# Designing an antibody Fv against a glycerol operon regulatory protein

The target is the glycerol operon regulatory protein from Nesterenkonia.

Target sequence: MQSVDRALEILEVIHAHGGQLSLSELATQTGLPAPTAHRLLRTMIAKGYIRQLANRSYCLGEKLILLGEAAAARA

Starting Fv, with heavy (H:) and light (L:) chains each numbered sequentially: VH: EVQLVESGGGLIQPGGSLRLSCVVSGFTISKYSMSWIRQAPGKGLEWVSVINNKGQIHYADSVKGRFTISRDSSQNTLYLQMNSLRAEDTAVYYCARVYYGPDAWGQGTLVTVSS VL: DIQMTQSPSPLSASVGDRVTITCQASQDIVNVVNWYQQKPGKAPKLLIHDADRLEAGVPSRFSGSGSGTDFTFTISSLQPEDIATYYCQQSFDYPSTFGGGTKVEIK

Structure prediction before any mutation:
């Protein structure tokens, strides 16, 4: 499933690169066309997995904290 | 220090072939997107091709089917194989590293396609 | 393909003038626009990426703005060393494309 793989890669790339990246950086790092990356980012923002910062960069969203706490509880 | 050095330009007849090389230092070529951009004498900049860090390749329509971008990570070198050259391919060819866009450029190598 | 319409071309100004160059994209490109300076006989140099982010070491008199389709590059006080041709570039979608360039000259 390409869309799921792409969305997960966006999350992982942000984590690996200091916690925030611009659209152009995300497109470069993932190899996605910027229109594709932008569309995925908007969906992930709507779902709380990504947040856009005032400088237009993207960072990990609050939903990941909740999911991470649930995963940690079972470890 | 980041450096990019192009070579392989020269005078060639229409229909001929040339291979351009770009040797890079100061970074690992396979970790970045790499691009060729050209500039005809007295004209503006024209994007030619890119190979990204995942090996995905894109070309300008004007060169599709005639030009092939490639890289050799062991030699830290980017290549542009140019076949079926035309007069309108006459330009200085720049090699560039891409992060936000072409953020580091070589000095360029001149390709002249003329009878 | 996304076309970048750059104006003016050419531009003539005096030292100390505020210089403004614009680029209009043929479709929404968010903020994925870069600005380059090219001096005669030299390779282009990236000045601004992502519409308004200055590259390290670039003087603060250079700035950029815009979003969507309309983008502006500004030199707040033109210096003699700023004589060059300036290009915008969209890196939003393939093929990437440049504006036609603006040659900035001193009166």
């Amino acid at each position: 499933m390409q869309s799921v793989d792409r969305a997960l890669e966006i999350l992982e790339v942000i984590h690996a690169h200091g916690g925030q990246l611009s659209l152009s950086e995300l497109a470069t790092q993932t190899g996605l066309p910027a229109p594709t990356a932008h569309r995925l980012l908007r969906t992930m923002i709507a779902k709380g997995y990504i947040r856009q910062l005032a400088n237009r960069s993207y960072c990990l969203g609050e939903k990941l904290i909740l999911l991470g706490e649930a995963a940690a509880a079972r470890a | 220090e980041v450096q990019l050095v192009e070579s392989g330009g020269g005078l060639i007849q229409p229909g001929g072939s040339l291979r351009l090389s770009c040797v890079v230092s100061g970074f690992t070529i396979s970790k970045y997107s790499m691009s060729w951009i050209r500039q005809a004498p007295g004209k503006g900049l024209e994007w030619v091709s890119v190979i990204n860090n995942k090996g995905q390749i894109h070309y300008a329509d004007s060169v599709k089917g005639r030009f092939t971008i490639s890289r050799d990570s062991s030699q830290n070198t980017l290549y542009l194989q140019m076949n079926s050259l035309r007069a309108e391919d006459t330009a200085v060819y720049y090699c560039a590293r891409v992060y936000y866009g072409p953020d580091a450029w070589g000095q360029g190598t001149l390709v002249t396609v003329s009878s | 393909d996304i076309q970048m319409t750059q104006s003016p071309s050419p531009l003539s100004a005096s030292v100390g003038d505020r210089v403004t160059i614009t680029c209009q994209a043929s479709q929404d490109i968010v903020n994925v626009v870069n600005w380059y300076q090219q001096k005669p006989g030299k390779a282009p140099k990236l000045l601004i990426h992502d519409a308004d982010r200055l590259e390290a070491g670039v003087p603060s008199r250079f700035s950029g703005s815009g979003s969507g389709t309309d983008f502006t590059f500004t030199i707040s006080s033109l210096q003699p060393e700023d004589i060059a041709t300036y290009y915008c570039q969209q890196s939003f979608d393939y093929p990437s494309t440049f504006g036609g360039g603006t040659k900035v000259e001193i009166k």

All structures here are computed rather than measured, so read every effect on binding as a prediction.

1. Predicted binding strength for the L:D50E candidate is far lower than for the starting design, which remains the template, our best design so far. In CDR-L2, L:D50 hydrogen-bonds to target S22 and S24. Glutamate keeps these bonds and adds contacts with target S24 and R56, while framework residue L:G66 loses its backbone bond to that arginine. The contacts do not explain so large a drop, though the longer side chain may fit poorly.

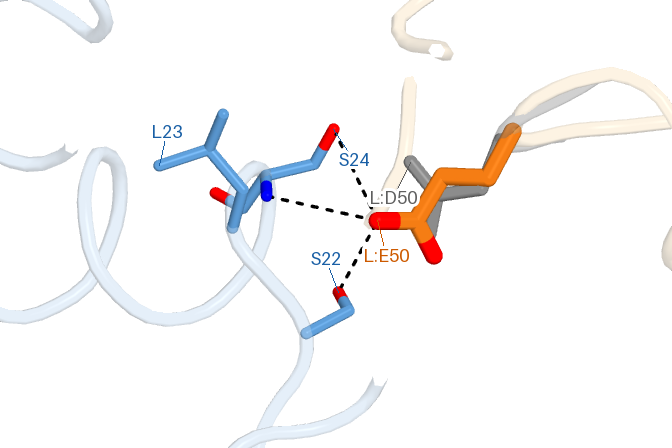
L:D50E is shown with the old side chain in gray, the new one in orange, and target S22, L23 and S24 in blue. Only one of the repeated predictions is pictured each time, with dashes for its possible hydrogen bonds; the text follows the consensus of the predictions, so the two can differ.

2. For H:N52K/H:Y99R/L:S91R, the prediction is that binding worsens. The CDR-H2 lysine gains hydrogen bonds to the backbone of target G31 and L32, and L:R91 in CDR-L3 only grazes target A34. In CDR-H3, H:R99 keeps a backbone bond to target T28 but gives up the tyrosine's packing and hydrogen bond with target E25. No single change can be blamed, and none is kept.

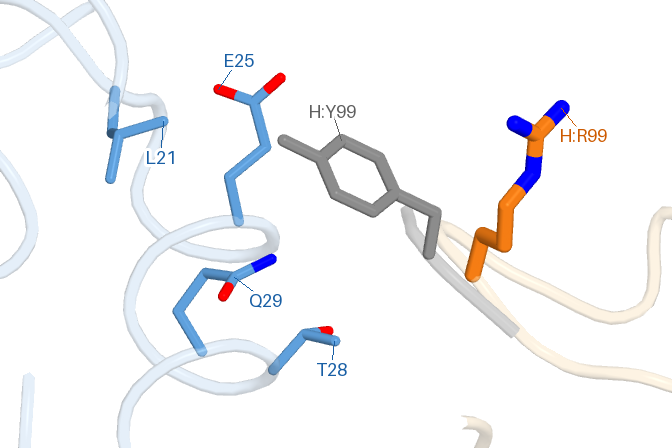
H:Y99R is shown with target L21, E25, T28 and Q29.

3. Once L:V30H/L:D50H/L:S91M is in the sequence, affinity is expected to be far lower. In the template, L:V30 of CDR-L1 rests against target L23 and H38, L:D50 bonds to the target serines, and L:S91 has no steady partner. The candidate cannot be placed reliably, so its contacts are unknown. Every replacement is larger, making crowding one possible cause.

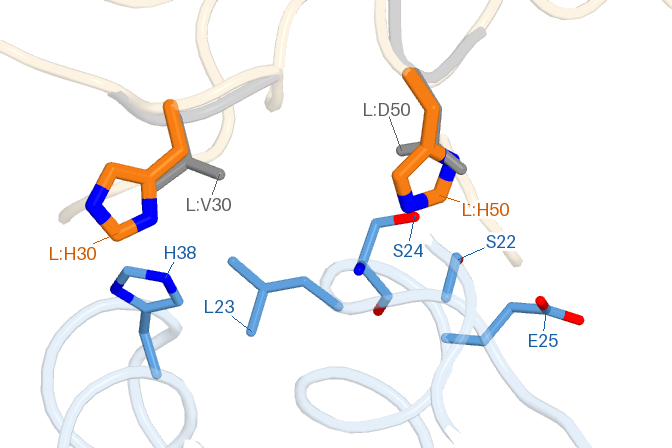
L:D50H and L:V30H are overlaid on the template's pose beside target S22, L23, S24, E25 and H38.

4. Our model suggests that H:Q56D/H:Y99I/L:F92W has little effect on recognition of the target, so the template stays. In CDR-L3, tryptophan preserves the phenylalanine's packing against target A34 and P35 and trades target L23 for H38. H:I99 still touches target E25, but its side chain cannot hydrogen-bond to it. CDR-H2 position H:56 only brushes target G31 either way. Gains and losses could be cancelling.

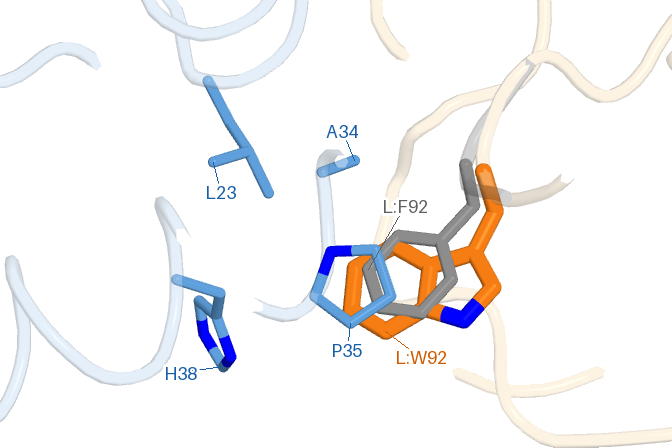
L:F92W is shown with target L23, A34, P35 and H38.

5. Basically, L:F92L pushes predicted binding sharply downward. The phenylalanine lies against target L23, A34 and P35, whereas leucine leaves the Fv without a dependable binding position. Both residues are hydrophobic, so this lone change suggests that the patch needs the broad, flat face of an aromatic ring, a common partner for proline.

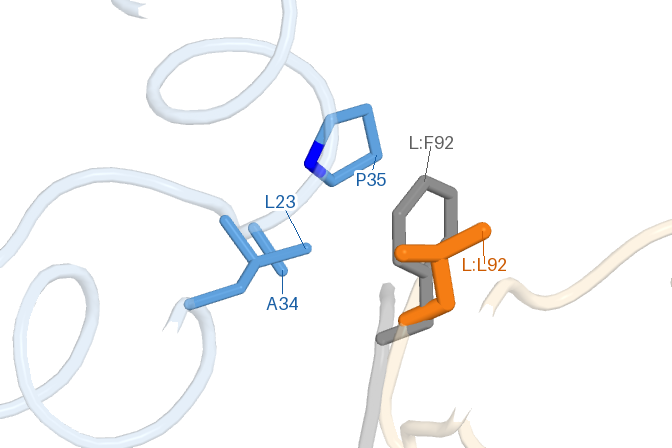
L:F92L is shown with target L23, A34 and P35.

6. Modelled binding strength for H:Q56R/L:N31L/L:F92K seems far lower than for the template. The changes replace a glutamine at the edge of target G31, a CDR-L1 asparagine against target R56, and the ring at L:92. No trustworthy complex emerges. Putting lysine on a nonpolar patch is a plausible cause, but its effect is not isolated.

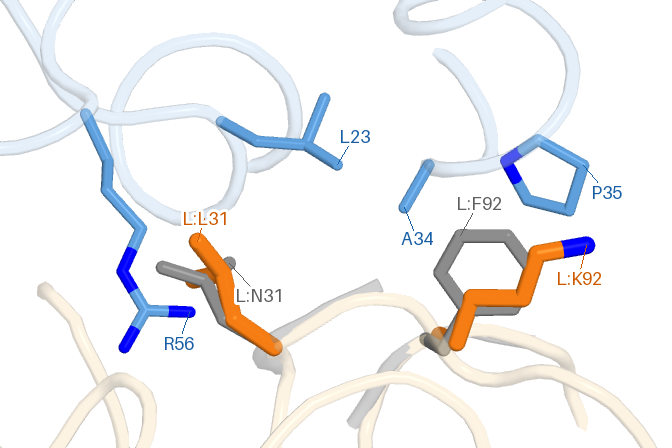
L:F92K and L:N31L are overlaid on the template's pose beside target L23, A34, P35 and R56.

7. For H:S33H/H:Y100T/L:D50N, the prediction is that binding roughly holds, and the template is unchanged. In CDR-H1, histidine packs against target T28 and bonds to its backbone, where serine hardly reached. H:T100 keeps the tyrosine's contact with target E25 and adds S24, while H:Y99 loses its hydrogen bond to target E25. L:N50 retains the bonds to target S22 and S24. Size and hydrogen bonding may therefore matter more than charge at L:50, although the other changes could mask a cost.

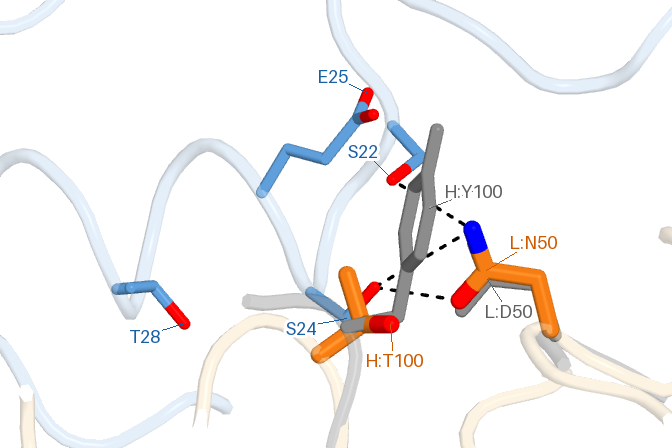
H:Y100T and L:D50N are shown with target S22, S24, E25 and T28.

8. Once L:N31D is in the sequence, computed affinity is higher, and this candidate becomes the template. Asparagine simply packs against target R56. Aspartate, nearly the same shape, keeps that contact and adds a salt bridge, the likely source of the gain. Nearby, L:D50 takes over from L:G66 in making a backbone bond to target R56. The improvement comes even though L:R53 now sits near that like-charged arginine and L:F92 loses touch with target L23.

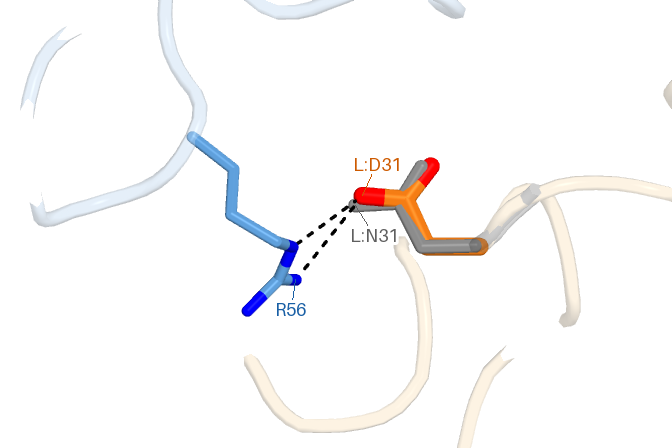
L:N31D is shown with target R56.

9. Our model suggests that L:D31L/L:D50P/L:F92I greatly hinders recognition of the target. The changes remove the salt bridge to target R56, the side chain that bonds to target S22 and S24, and the ring over target A34 and P35. The candidate's placement is too uncertain to read new contacts, and any of these losses could contribute.

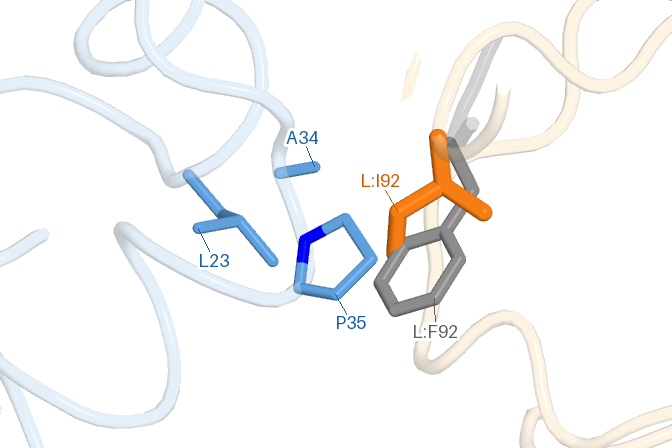
L:F92I is overlaid on the template's pose beside target L23, A34 and P35.

10. Basically, H:Y100W/L:F92Y leaves predicted binding about where it is, and neither change is kept. H:W100 leans on target E25 as the tyrosine does. L:Y92 preserves both the packing against target A34 and P35 and a backbone-to-backbone bond with that alanine. These positions appear to tolerate exchanging one aromatic residue for another.

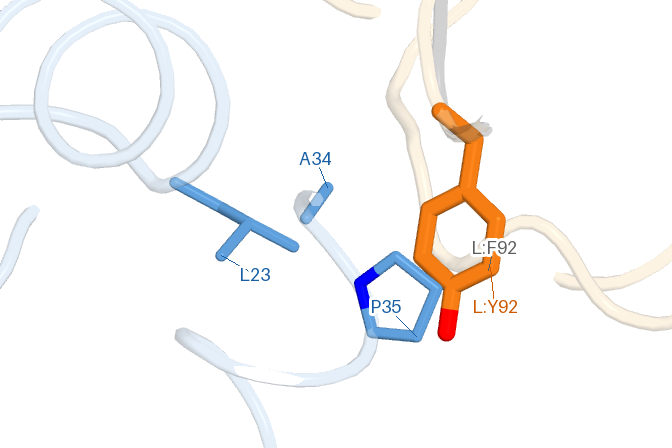
L:F92Y is shown with target L23, A34 and P35.

11. Predicted binding strength for L:D50F is far lower than for the template. Aspartate bonds to target S22 and S24 and makes a backbone bond with target R56, while the phenylalanine candidate finds no convincing docked arrangement. A bulky ring without polar groups probably cannot satisfy the serine hydroxyls.

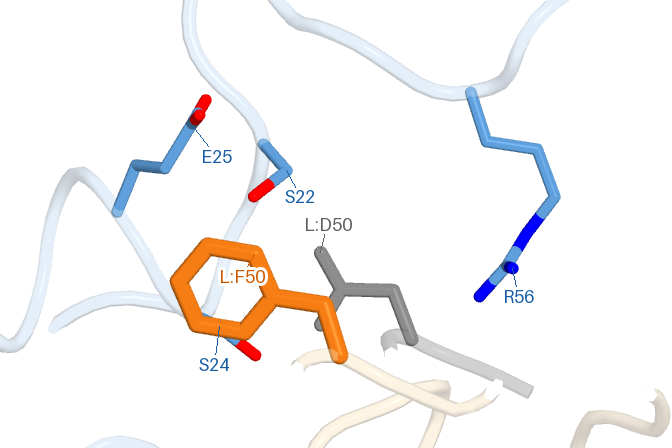
L:D50F is shown with target S22, S24, E25 and R56.

12. For H:S33G/L:D52N/L:F92I, the prediction is that binding worsens greatly. H:S33 only skims target T28, but L:D52 in CDR-L2 forms a salt bridge with target R56, and L:F92 covers target A34 and P35. The new contacts cannot be determined. Losing the charge or the ring could each be costly, and this candidate does not separate them.

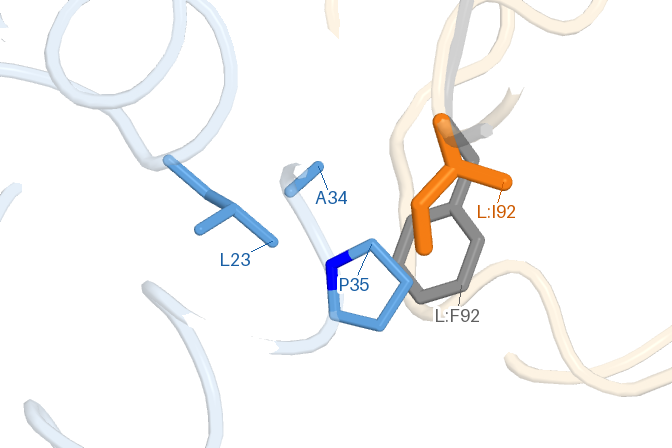
L:F92I is shown with target L23, A34 and P35.

13. Once H:Y99R/L:V33F is in the sequence, affinity is predicted to be higher, and both changes join the template. H:R99 again keeps the backbone bond to target T28 and lets go of target E25. CDR-L1 position L:33 has no steady target contact before or after. Elsewhere, H:N53 gains a bond to the backbone of target Q29, L:V32 gains packing against target S24, and L:R53 loses packing against target N55. The benefit may thus be indirect, through small loop adjustments. Since H:Y99R also appears in candidate 2, the accompanying changes seem to matter.

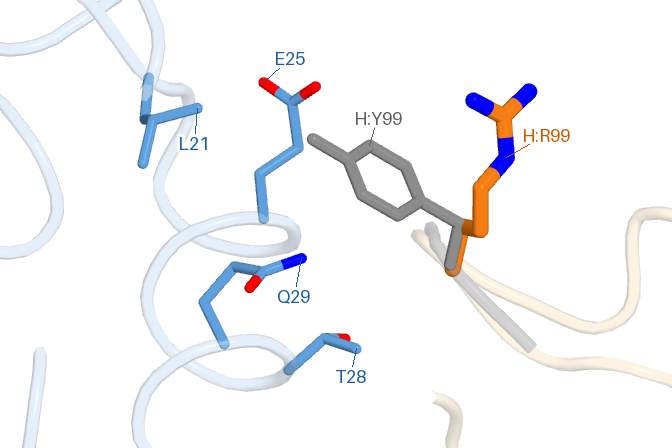
H:Y99R is shown with target L21, E25, T28 and Q29.

14. Our model suggests that H:P102F/L:R53K/L:F92W enhances recognition of the target, making this the new template. L:W92 keeps target A34 and P35 covered and extends to target H38, which L:V30 no longer touches. L:K53 retains the bond to the backbone of target N55 and packs against that residue, but loses a bond to target S57 and stays near the positive target R56. CDR-H3 position H:102 makes no steady contact either way. The larger ring at L:92 may help, but it is not isolated here, and candidate 4 carries it without a net gain.

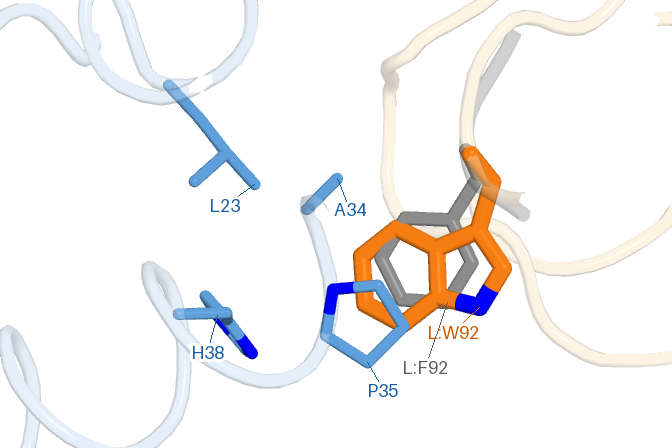
L:F92W is shown with target L23, A34, P35 and H38.

15. Basically, L:D50Y pushes predicted binding far downward, and the template stands. Tyrosine packs against target S22, L23 and R56 and bonds to the backbone of the latter two, but the hydrogen bonds to the serines disappear. The Fv shifts, and L:D31 loses its packing against target R56. The ring seems to make its new contacts at the expense of the overall fit.

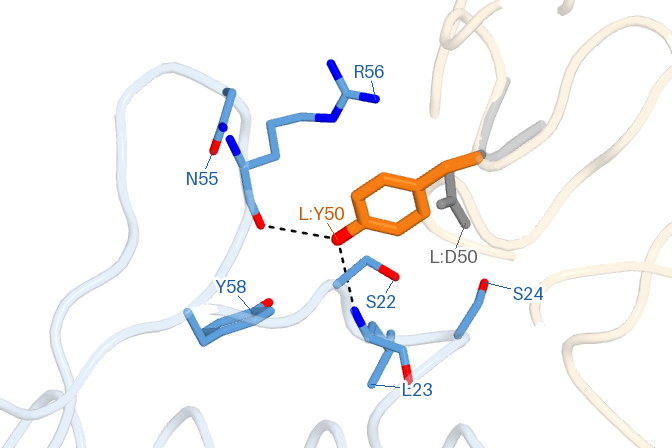
L:D50Y is shown with target S22, L23, S24, N55, R56 and Y58.

The best design is candidate 14, which carries H:Y99R/H:P102F/L:N31D/L:V33F/L:R53K/L:F92W. It is predicted to bind far better than the starting Fv, and its interface is modelled with confidence.

Final sequence: VH: EVQLVESGGGLIQPGGSLRLSCVVSGFTISKYSMSWIRQAPGKGLEWVSVINNKGQIHYADSVKGRFTISRDSSQNTLYLQMNSLRAEDTAVYYCARVRYGFDAWGQGTLVTVSS VL: DIQMTQSPSPLSASVGDRVTITCQASQDIVDVFNWYQQKPGKAPKLLIHDADKLEAGVPSRFSGSGSGTDFTFTISSLQPEDIATYYCQQSWDYPSTFGGGTKVEIK

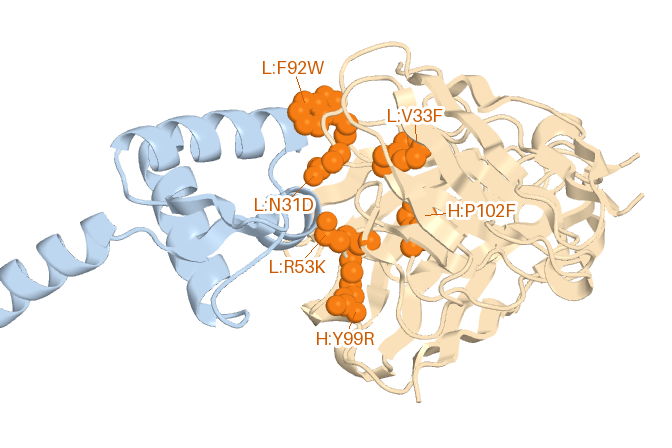
The final complex is shown with the target in pale blue, the binder in pale orange, and side chains that differ from the start as orange spheres.

The predictions favor three light-chain features. The first is acidic side chains at L:31 and L:52, forming salt bridges with target R56, although only the benefit at L:31 is isolated. The second is a short polar residue at L:50 facing target S22 and S24: aspartate, or possibly asparagine. The third is an aromatic ring at L:92 over target A34 and P35, with tryptophan also reaching target H38.

Around these, the favored design places L:V30 and L:V32 against target L23, and L:K53 against target N55. The heavy chain supplies a salt bridge from H:K54 to target E9, hydrogen bonds from H:N53 to target Q29, a backbone bond between H:R99 and target T28, and packing of H:Y100 against target E25. Positions H:99 and H:100 appear comparatively tolerant. L:F33 and H:F102 make no steady target contact, and their individual value is unresolved.

The predictions argue against longer or bulkier side chains at L:50, even glutamate, and against nonaromatic ones at L:92, even leucine. They also counsel caution about removing the negative charges around target R56.